Biochemist: The target is the RNA polymerase sigma-70 factor from Leeuwenhoekiella.

Target sequence: MEVNQDIVNNKIIQAKAGSQSAYNYLLNTHWNMVYRFQLDRTKDEFKAEEITIQTFAKAFNQLESFDNAYKFSTWLITISKNLHIDLLRKESSRQRHFSKDEKMNKVVDDNPTAEDALITEQSLSELKGHIKKLKPHYQEMINLRYFQEMSYKEMAQTLNEPMSNVKVKLLRARRLLSDLIEKEQ

Starting minibinder: MSPRSRRRREEFGRRMRGNRIDAKYAALYLDLALEVLEAWLRRARDPEVRRAIEEAIERVRRLQERLAAAGHGYLRFAPEGQEILREVREAMQ

Folding the sequences together gives this model.
Amino acid sequence: MEVNQDIVNNKIIQAKAGSQSAYNYLLNTHWNMVYRFQLDRTKDEFKAEEITIQTFAKAFNQLESFDNAYKFSTWLITISKNLHIDLLRKESSRQRHFSKDEKMNKVVDDNPTAEDALITEQSLSELKGHIKKLKPHYQEMINLRYFQEMSYKEMAQTLNEPMSNVKVKLLRARRLLSDLIEKEQ
Amino acid sequence: MSPRSRRRREEFGRRMRGNRIDAKYAALYLDLALEVLEAWLRRARDPEVRRAIEEAIERVRRLQERLAAAGHGYLRFAPEGQEILREVREAMQ
């Protein structure tokens, strides 16, 4: 199916502004094109799926750097080619043991997303647990402020409390969390 | 498109939404890490320890800037913040 480039460019703008539906559109519209390209290259469904996942993870993380002078599909294919090359390097890692000394300067530009996601989930599980240990009204303060991104005024209206009470309670909630983070060190 | 590929696409989409929520948790963690570091700086006497804490504060602020610029998907910022706190704790001992 041929993709309208004006629609794609508009979705990219919306995605940069945080639209989840725009990200879903870009994903659903381009997934099969990347997957089939990588399936033809790797001849392996599991490798093609992994490269495709990593392609979209990297593209969405770097969406701000996309140059509209090029087609989004072309940019995705370029990313997927580089990720396939990285996979091939990893499969020959036994031969690269002795070049380990010189690879310290390459880490900055290439962050493995799948393994990083797992490490991050484990690391963030402690903070999630700490928040659940707070009294319910402190949990609500954190949610309204940090996850719904309300101003103090909006929080005061939602909670039917004076703004001064909101500020004091939020400060208390933050101190309880920072104390827990300090203890876990 | 094969049924397997469709399932993997749908799974990625769900994880992508979760990753945006995790990015907000990471942002909160880095704010709290700064509070811990600033408290440690107020208590530290040793000039070398104070310097290490100040450098750690700058490193966390740079992580905050990178996370804000990325929006979502850079999920390792909380582990990096945790490592910074651990390094400073060890230098204080």

All structures and binding effects here are computed predictions, not experimental measurements.

The binder's Met16 rests against target Tyr23 and Phe60. How is binding affected by Met16Ile?

Structural biologist: Negatively, the prediction says. Isoleucine keeps Phe60 but loses Tyr23, though the contacts alone don't settle whether that is the cause.

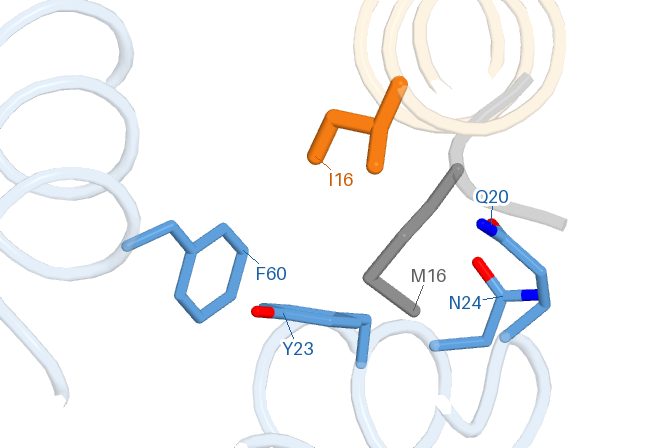
Met16Ile, with the old side chain gray, the new one orange, and target residues including Tyr23 and Phe60 blue. The close-ups each come from a single predicted structure, whose polar contacts are dashed; the text goes by what most predictions agree on, which may be fewer bonds.

Biochemist: Binder Glu35 forms a salt bridge with target Arg174. What is the expected outcome of Glu35Arg?

Structural biologist: Binding is likely much impaired, and no reliable pose emerges. Reversing the charge probably turns attraction to Arg174 into repulsion.

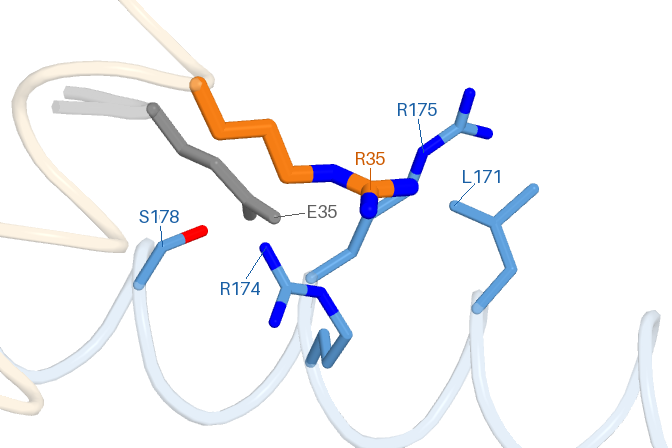
Glu35Arg, overlaid on the parent's pose, with target Arg174 and Arg175.

Biochemist: Binder Lys24 lies against target Phe147 and hydrogen-bonds to its backbone, while binder Ala26 grazes target Leu124. What do Lys24Gly and Ala26Leu together do to affinity?

Structural biologist: They lower predicted affinity and leave the binder's placement uncertain. Glycine may cost both packing and helix stability, but I can't separate the two substitutions.

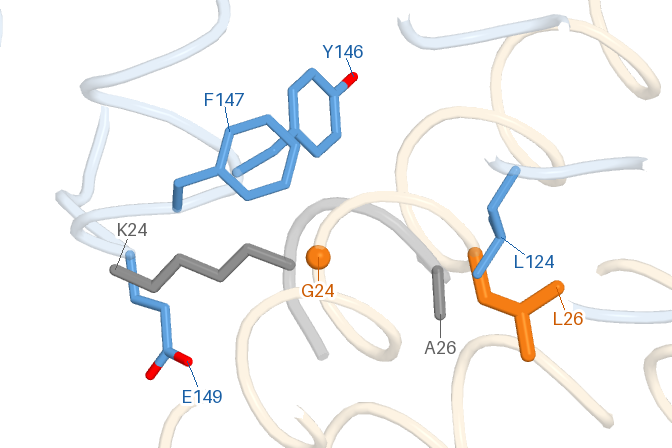
Lys24Gly and Ala26Leu with target Leu124 and Phe147.

Biochemist: Binder Ala39 has no consistent partner on the target. Does Ala39Arg compromise binding?

Structural biologist: No, it's a predicted improvement, and this design becomes the parent for further substitutions. Arginine forms salt bridges with target Asp179 and Glu182 and a hydrogen bond with Ser178, which probably outweigh the like charge of target Arg175 beside it. Binder Arg76 also gains contact with target Asp116.

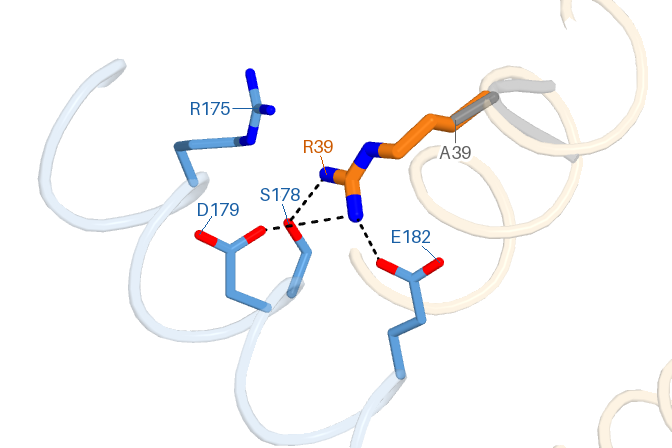
Ala39Arg in the new pose, with target Arg175, Ser178, Asp179 and Glu182.

Biochemist: Binder Met16 contacts target Tyr23 and Phe60, and binder Tyr74 touches target Pro112. Does Met16Val with Tyr74Thr help or hurt?

Structural biologist: Neither, as modelled, so the parent stays. Valine only brushes target Gln20, threonine has no lasting contact, and binder Tyr25 loses target Leu127. The contacts don't explain why these losses are tolerated.

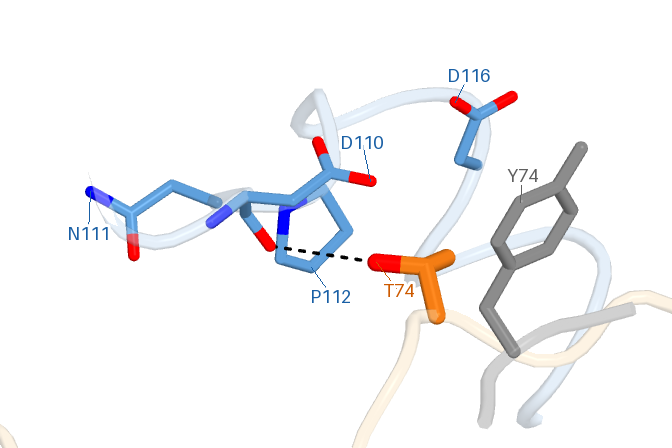
Tyr74Thr with target Pro112 and Asp116.

Biochemist: Binder Arg8 pairs with target Glu49, and binder Arg39 with target Asp179 and Glu182. What's the likely effect of Arg8Tyr plus Arg39Lys?

Structural biologist: Likely a loss in binding. Tyrosine finds no stable partner, while lysine keeps both salt bridges but loses target Ser178. The pose shifts, and binder Arg4 and Ser5 lose their bonds to target Glu49 and Trp31, respectively. Either substitution could be responsible.

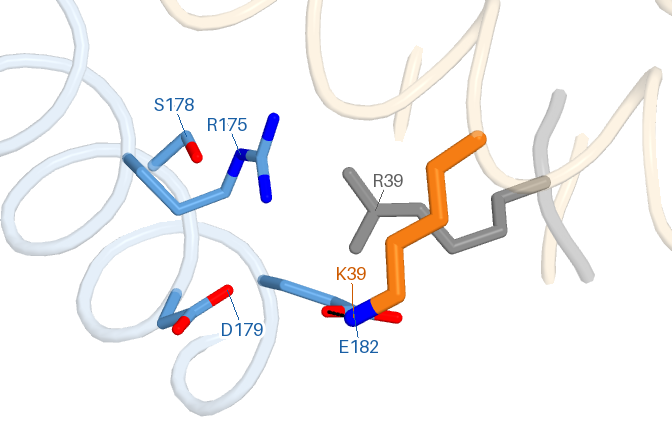
Arg39Lys with target Ser178, Asp179 and Glu182.

Biochemist: Binder Arg9 touches target Leu27, Asn28 and Trp31. Binder Tyr25 nestles among target Leu124, Leu127, Lys128, Ile131 and Phe147. How is binding affected by Arg9Thr with Tyr25Asp?

Structural biologist: Very negatively in the prediction, with no dependable pose. I suspect the cost of putting a carboxylate in a largely hydrophobic patch, although threonine may contribute.

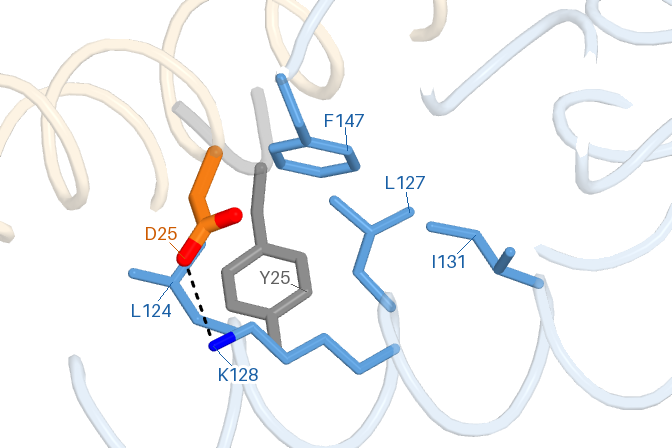
Tyr25Asp with target Leu124, Leu127, Ile131 and Phe147.

Biochemist: Binder Arg76 leans on target Asp116. What should I expect from Arg76Pro?

Structural biologist: Binding is likely comparable to the parent's, and the substitution isn't kept. Proline just skims target Thr120, suggesting that the Asp116 contact matters little.

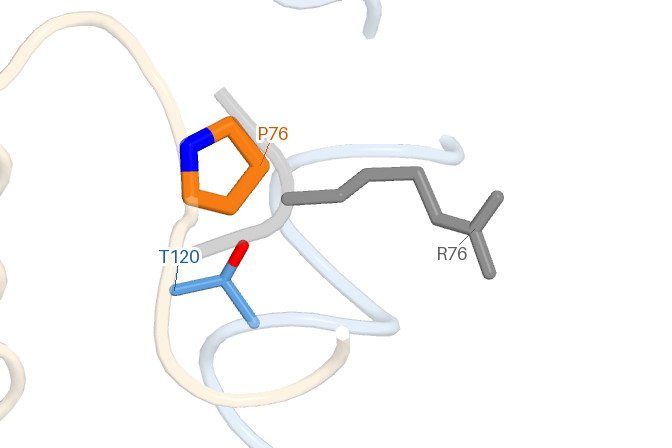
Arg76Pro in the new pose, with target Thr120.

Biochemist: Binder Leu85 sits against target Gln185. Tell me what Leu85Gln does to affinity.

Structural biologist: It sharply lowers computed affinity. Glutamine holds no steady contact. Binder Arg20 and Arg76 lose target Tyr23 and Asp116, respectively, though binder Arg4 gains a salt bridge to target Glu45. Leucine may support the binder's own helix packing, since its lost contact hardly explains so large a drop.

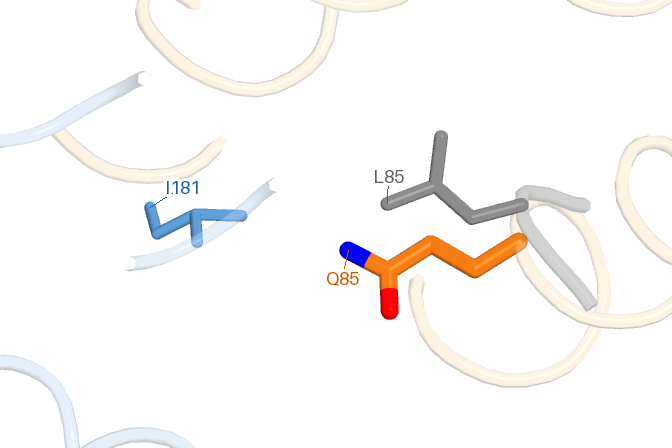
Leu85Gln in the new pose, with target Ile181.

Biochemist: Binder Leu32 fits against target Arg174, Leu177, Ser178 and Ile181. Does Leu32Asp compromise binding?

Structural biologist: Yes, severely, according to the prediction, which yields no trustworthy pose. Burying a charge against Leu177 and Ile181 is probably too costly, even with an arginine nearby.

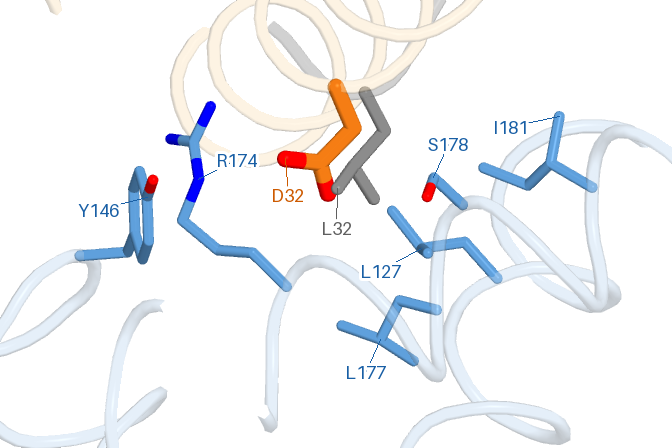
Leu32Asp, overlaid on the parent's pose, with target Arg174, Leu177 and Ile181.

Biochemist: Binder Ser5 hydrogen-bonds to target Trp31. Binder Arg9 bonds to target Asn28 and lies along Leu27 and Trp31. Does Ser5Ala with Arg9Met help or hurt?

Structural biologist: It helps predicted binding, making this the new parent. Alanine meets target Trp31, Glu49 and Ile53, and methionine reaches target Leu27, Ile53 and Phe56. Binder Ser2 gains a hydrogen bond to Glu49, while binder Phe12 gives up Leu27 and Ile53. Nonpolar side chains seem to suit this greasy surface, but neither substitution can take sole credit.

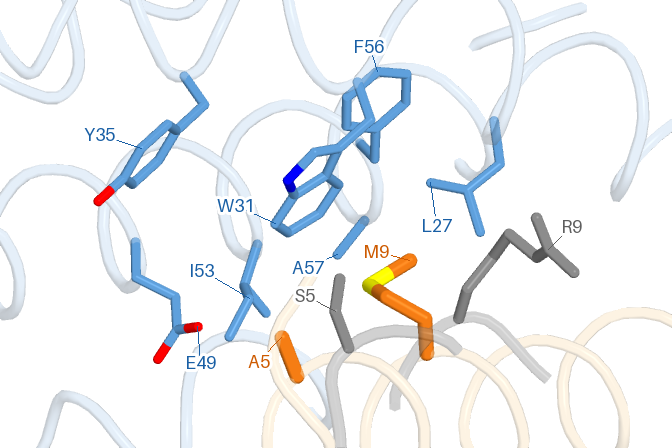
Ser5Ala and Arg9Met with target Leu27, Trp31, Ile53 and Phe56.

Biochemist: Binder Trp40 hydrogen-bonds to target Glu182 and, like binder Arg89, touches target Gln185. What's the likely effect of Trp40Lys with Arg89Phe?

Structural biologist: Likely a large loss in binding. Lysine scarcely reaches Glu182, while phenylalanine keeps Gln185. The binder shifts, and its Met16 leaves target Phe60. Losing the broad tryptophan ring may matter, but that change isn't isolated.

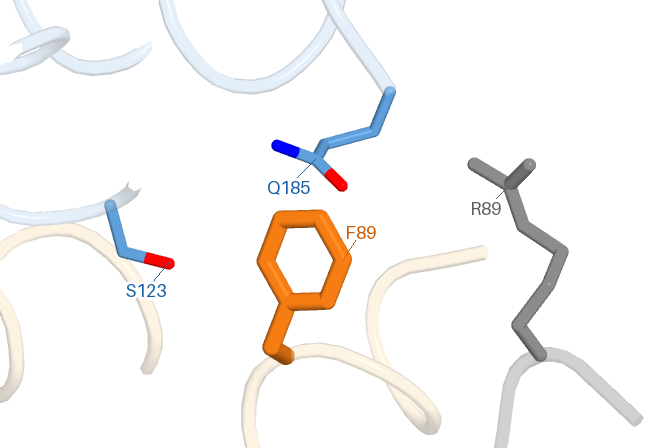
Arg89Phe in the new pose, with target Ser123 and Gln185.

Biochemist: Back to binder Leu32, beside target Leu177 and Ile181. How is binding affected by Leu32Gln?

Structural biologist: Very negatively, as computed, and the pose is unresolved. Neutral glutamine fares badly just as aspartate does, so this site appears to need a hydrophobic side chain.

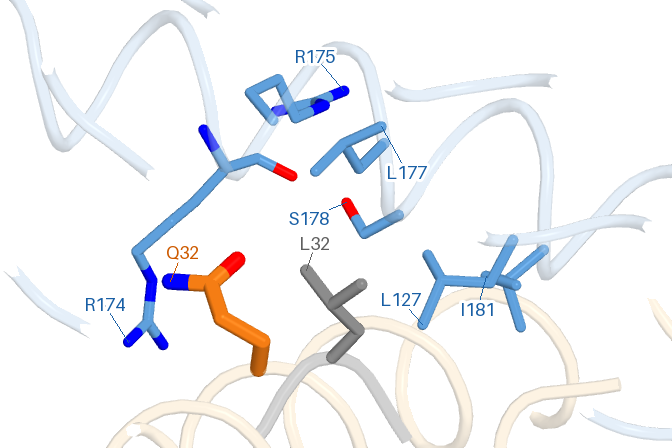
Leu32Gln, overlaid on the parent's pose, with target Leu177 and Ile181.

Biochemist: Binder Lys24 still hydrogen-bonds to the backbone of target Phe147. What is the expected outcome of Lys24Val?

Structural biologist: Binding is likely impaired relative to the parent. Valine touches target Tyr146 and Phe147, but its side chain cannot donate that hydrogen bond, a plausible cause. Binder Asp31 and Arg20 also lose hydrogen bonds to target Tyr146 and Tyr23, respectively.

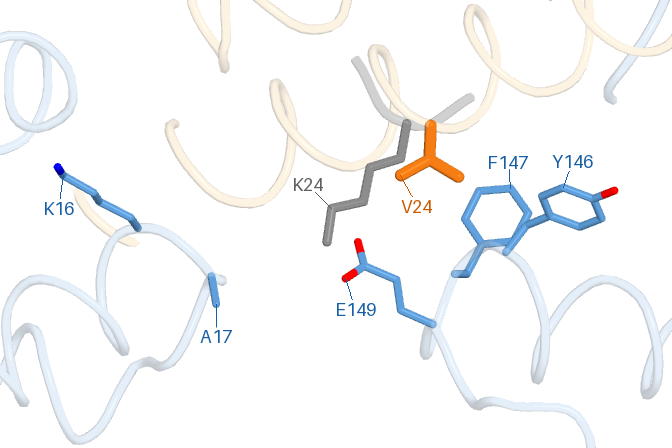
Lys24Val with target Tyr146, Phe147 and Glu149.

Biochemist: Binder Ala78 contacts target Leu124. What does Ala78Ile do to affinity?

Structural biologist: It raises predicted affinity, so this becomes the parent. Isoleucine spans target Ser123 and Leu124, perhaps filling space that alanine leaves open. Nearby packing rearranges: binder Leu75 gains Leu124 as binder Asp22 loses it, and binder Leu28 and Tyr29 release target Leu127.

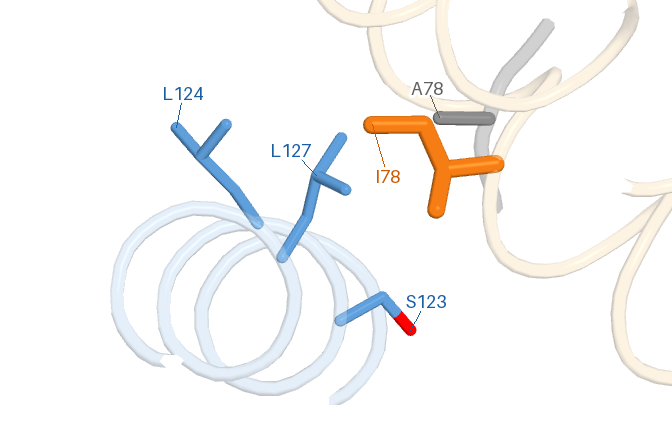
Ala78Ile with target Ser123, Leu124 and Leu127.

Biochemist: Binder Leu28 lies against target Ile131, Tyr146 and Leu177. Does Leu28Ile compromise binding?

Structural biologist: No, it's predicted to roughly match the parent, which is retained. Isoleucine keeps Tyr146 and trades the others for target Phe147, apparently an even exchange of hydrophobic contacts.

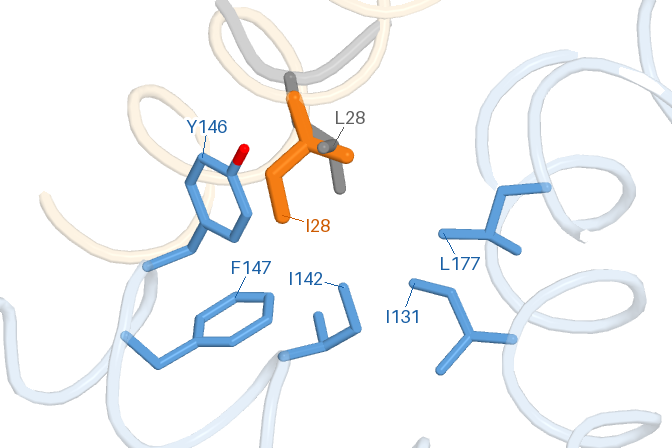
Leu28Ile with target Ile131, Tyr146, Phe147 and Leu177.

Biochemist: Which design ranks best overall?

Structural biologist: The one carrying Ser5Ala, Arg9Met, Ala39Arg and Ala78Ile. It is predicted to bind far better than the start, with a confidently modelled interface.

Its sequence: MSPRARRRMEEFGRRMRGNRIDAKYAALYLDLALEVLERWLRRARDPEVRRAIEEAIERVRRLQERLAAAGHGYLRFIPEGQEILREVREAMQ

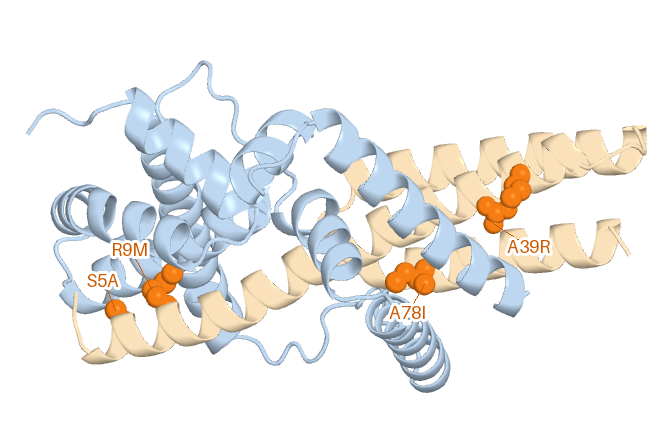
The final complex, with the target pale blue, the binder pale orange, and side chains that differ from the start as orange spheres.

Biochemist: So what does this target want from a binder?

Structural biologist: The predictions favor hydrophobic packing bordered by well-matched polar groups. Binder Leu32 against target Leu177 and Ile181 is the clearest case. The binder's aromatic Tyr25 and bulky Ile78 cover the patch around target Leu124, and its position 28 accepts leucine or isoleucine. Binder Ala5 and Met9 are favored as a pair on the surface around target Ile53, and leucine is preferred to glutamine at binder position 85.

Among the polar positions, the predictions favor binder Lys24 reaching the backbone of target Phe147, binder Glu35 near the target's Arg174, and binder Arg39 bridging target Asp179 and Glu182. They disfavor polar side chains at binder position 32, a positive charge at 35 and valine at 24. Replacing the binder's Tyr25 or Trp40 with a charged residue also looks risky, though that evidence comes only from paired substitutions.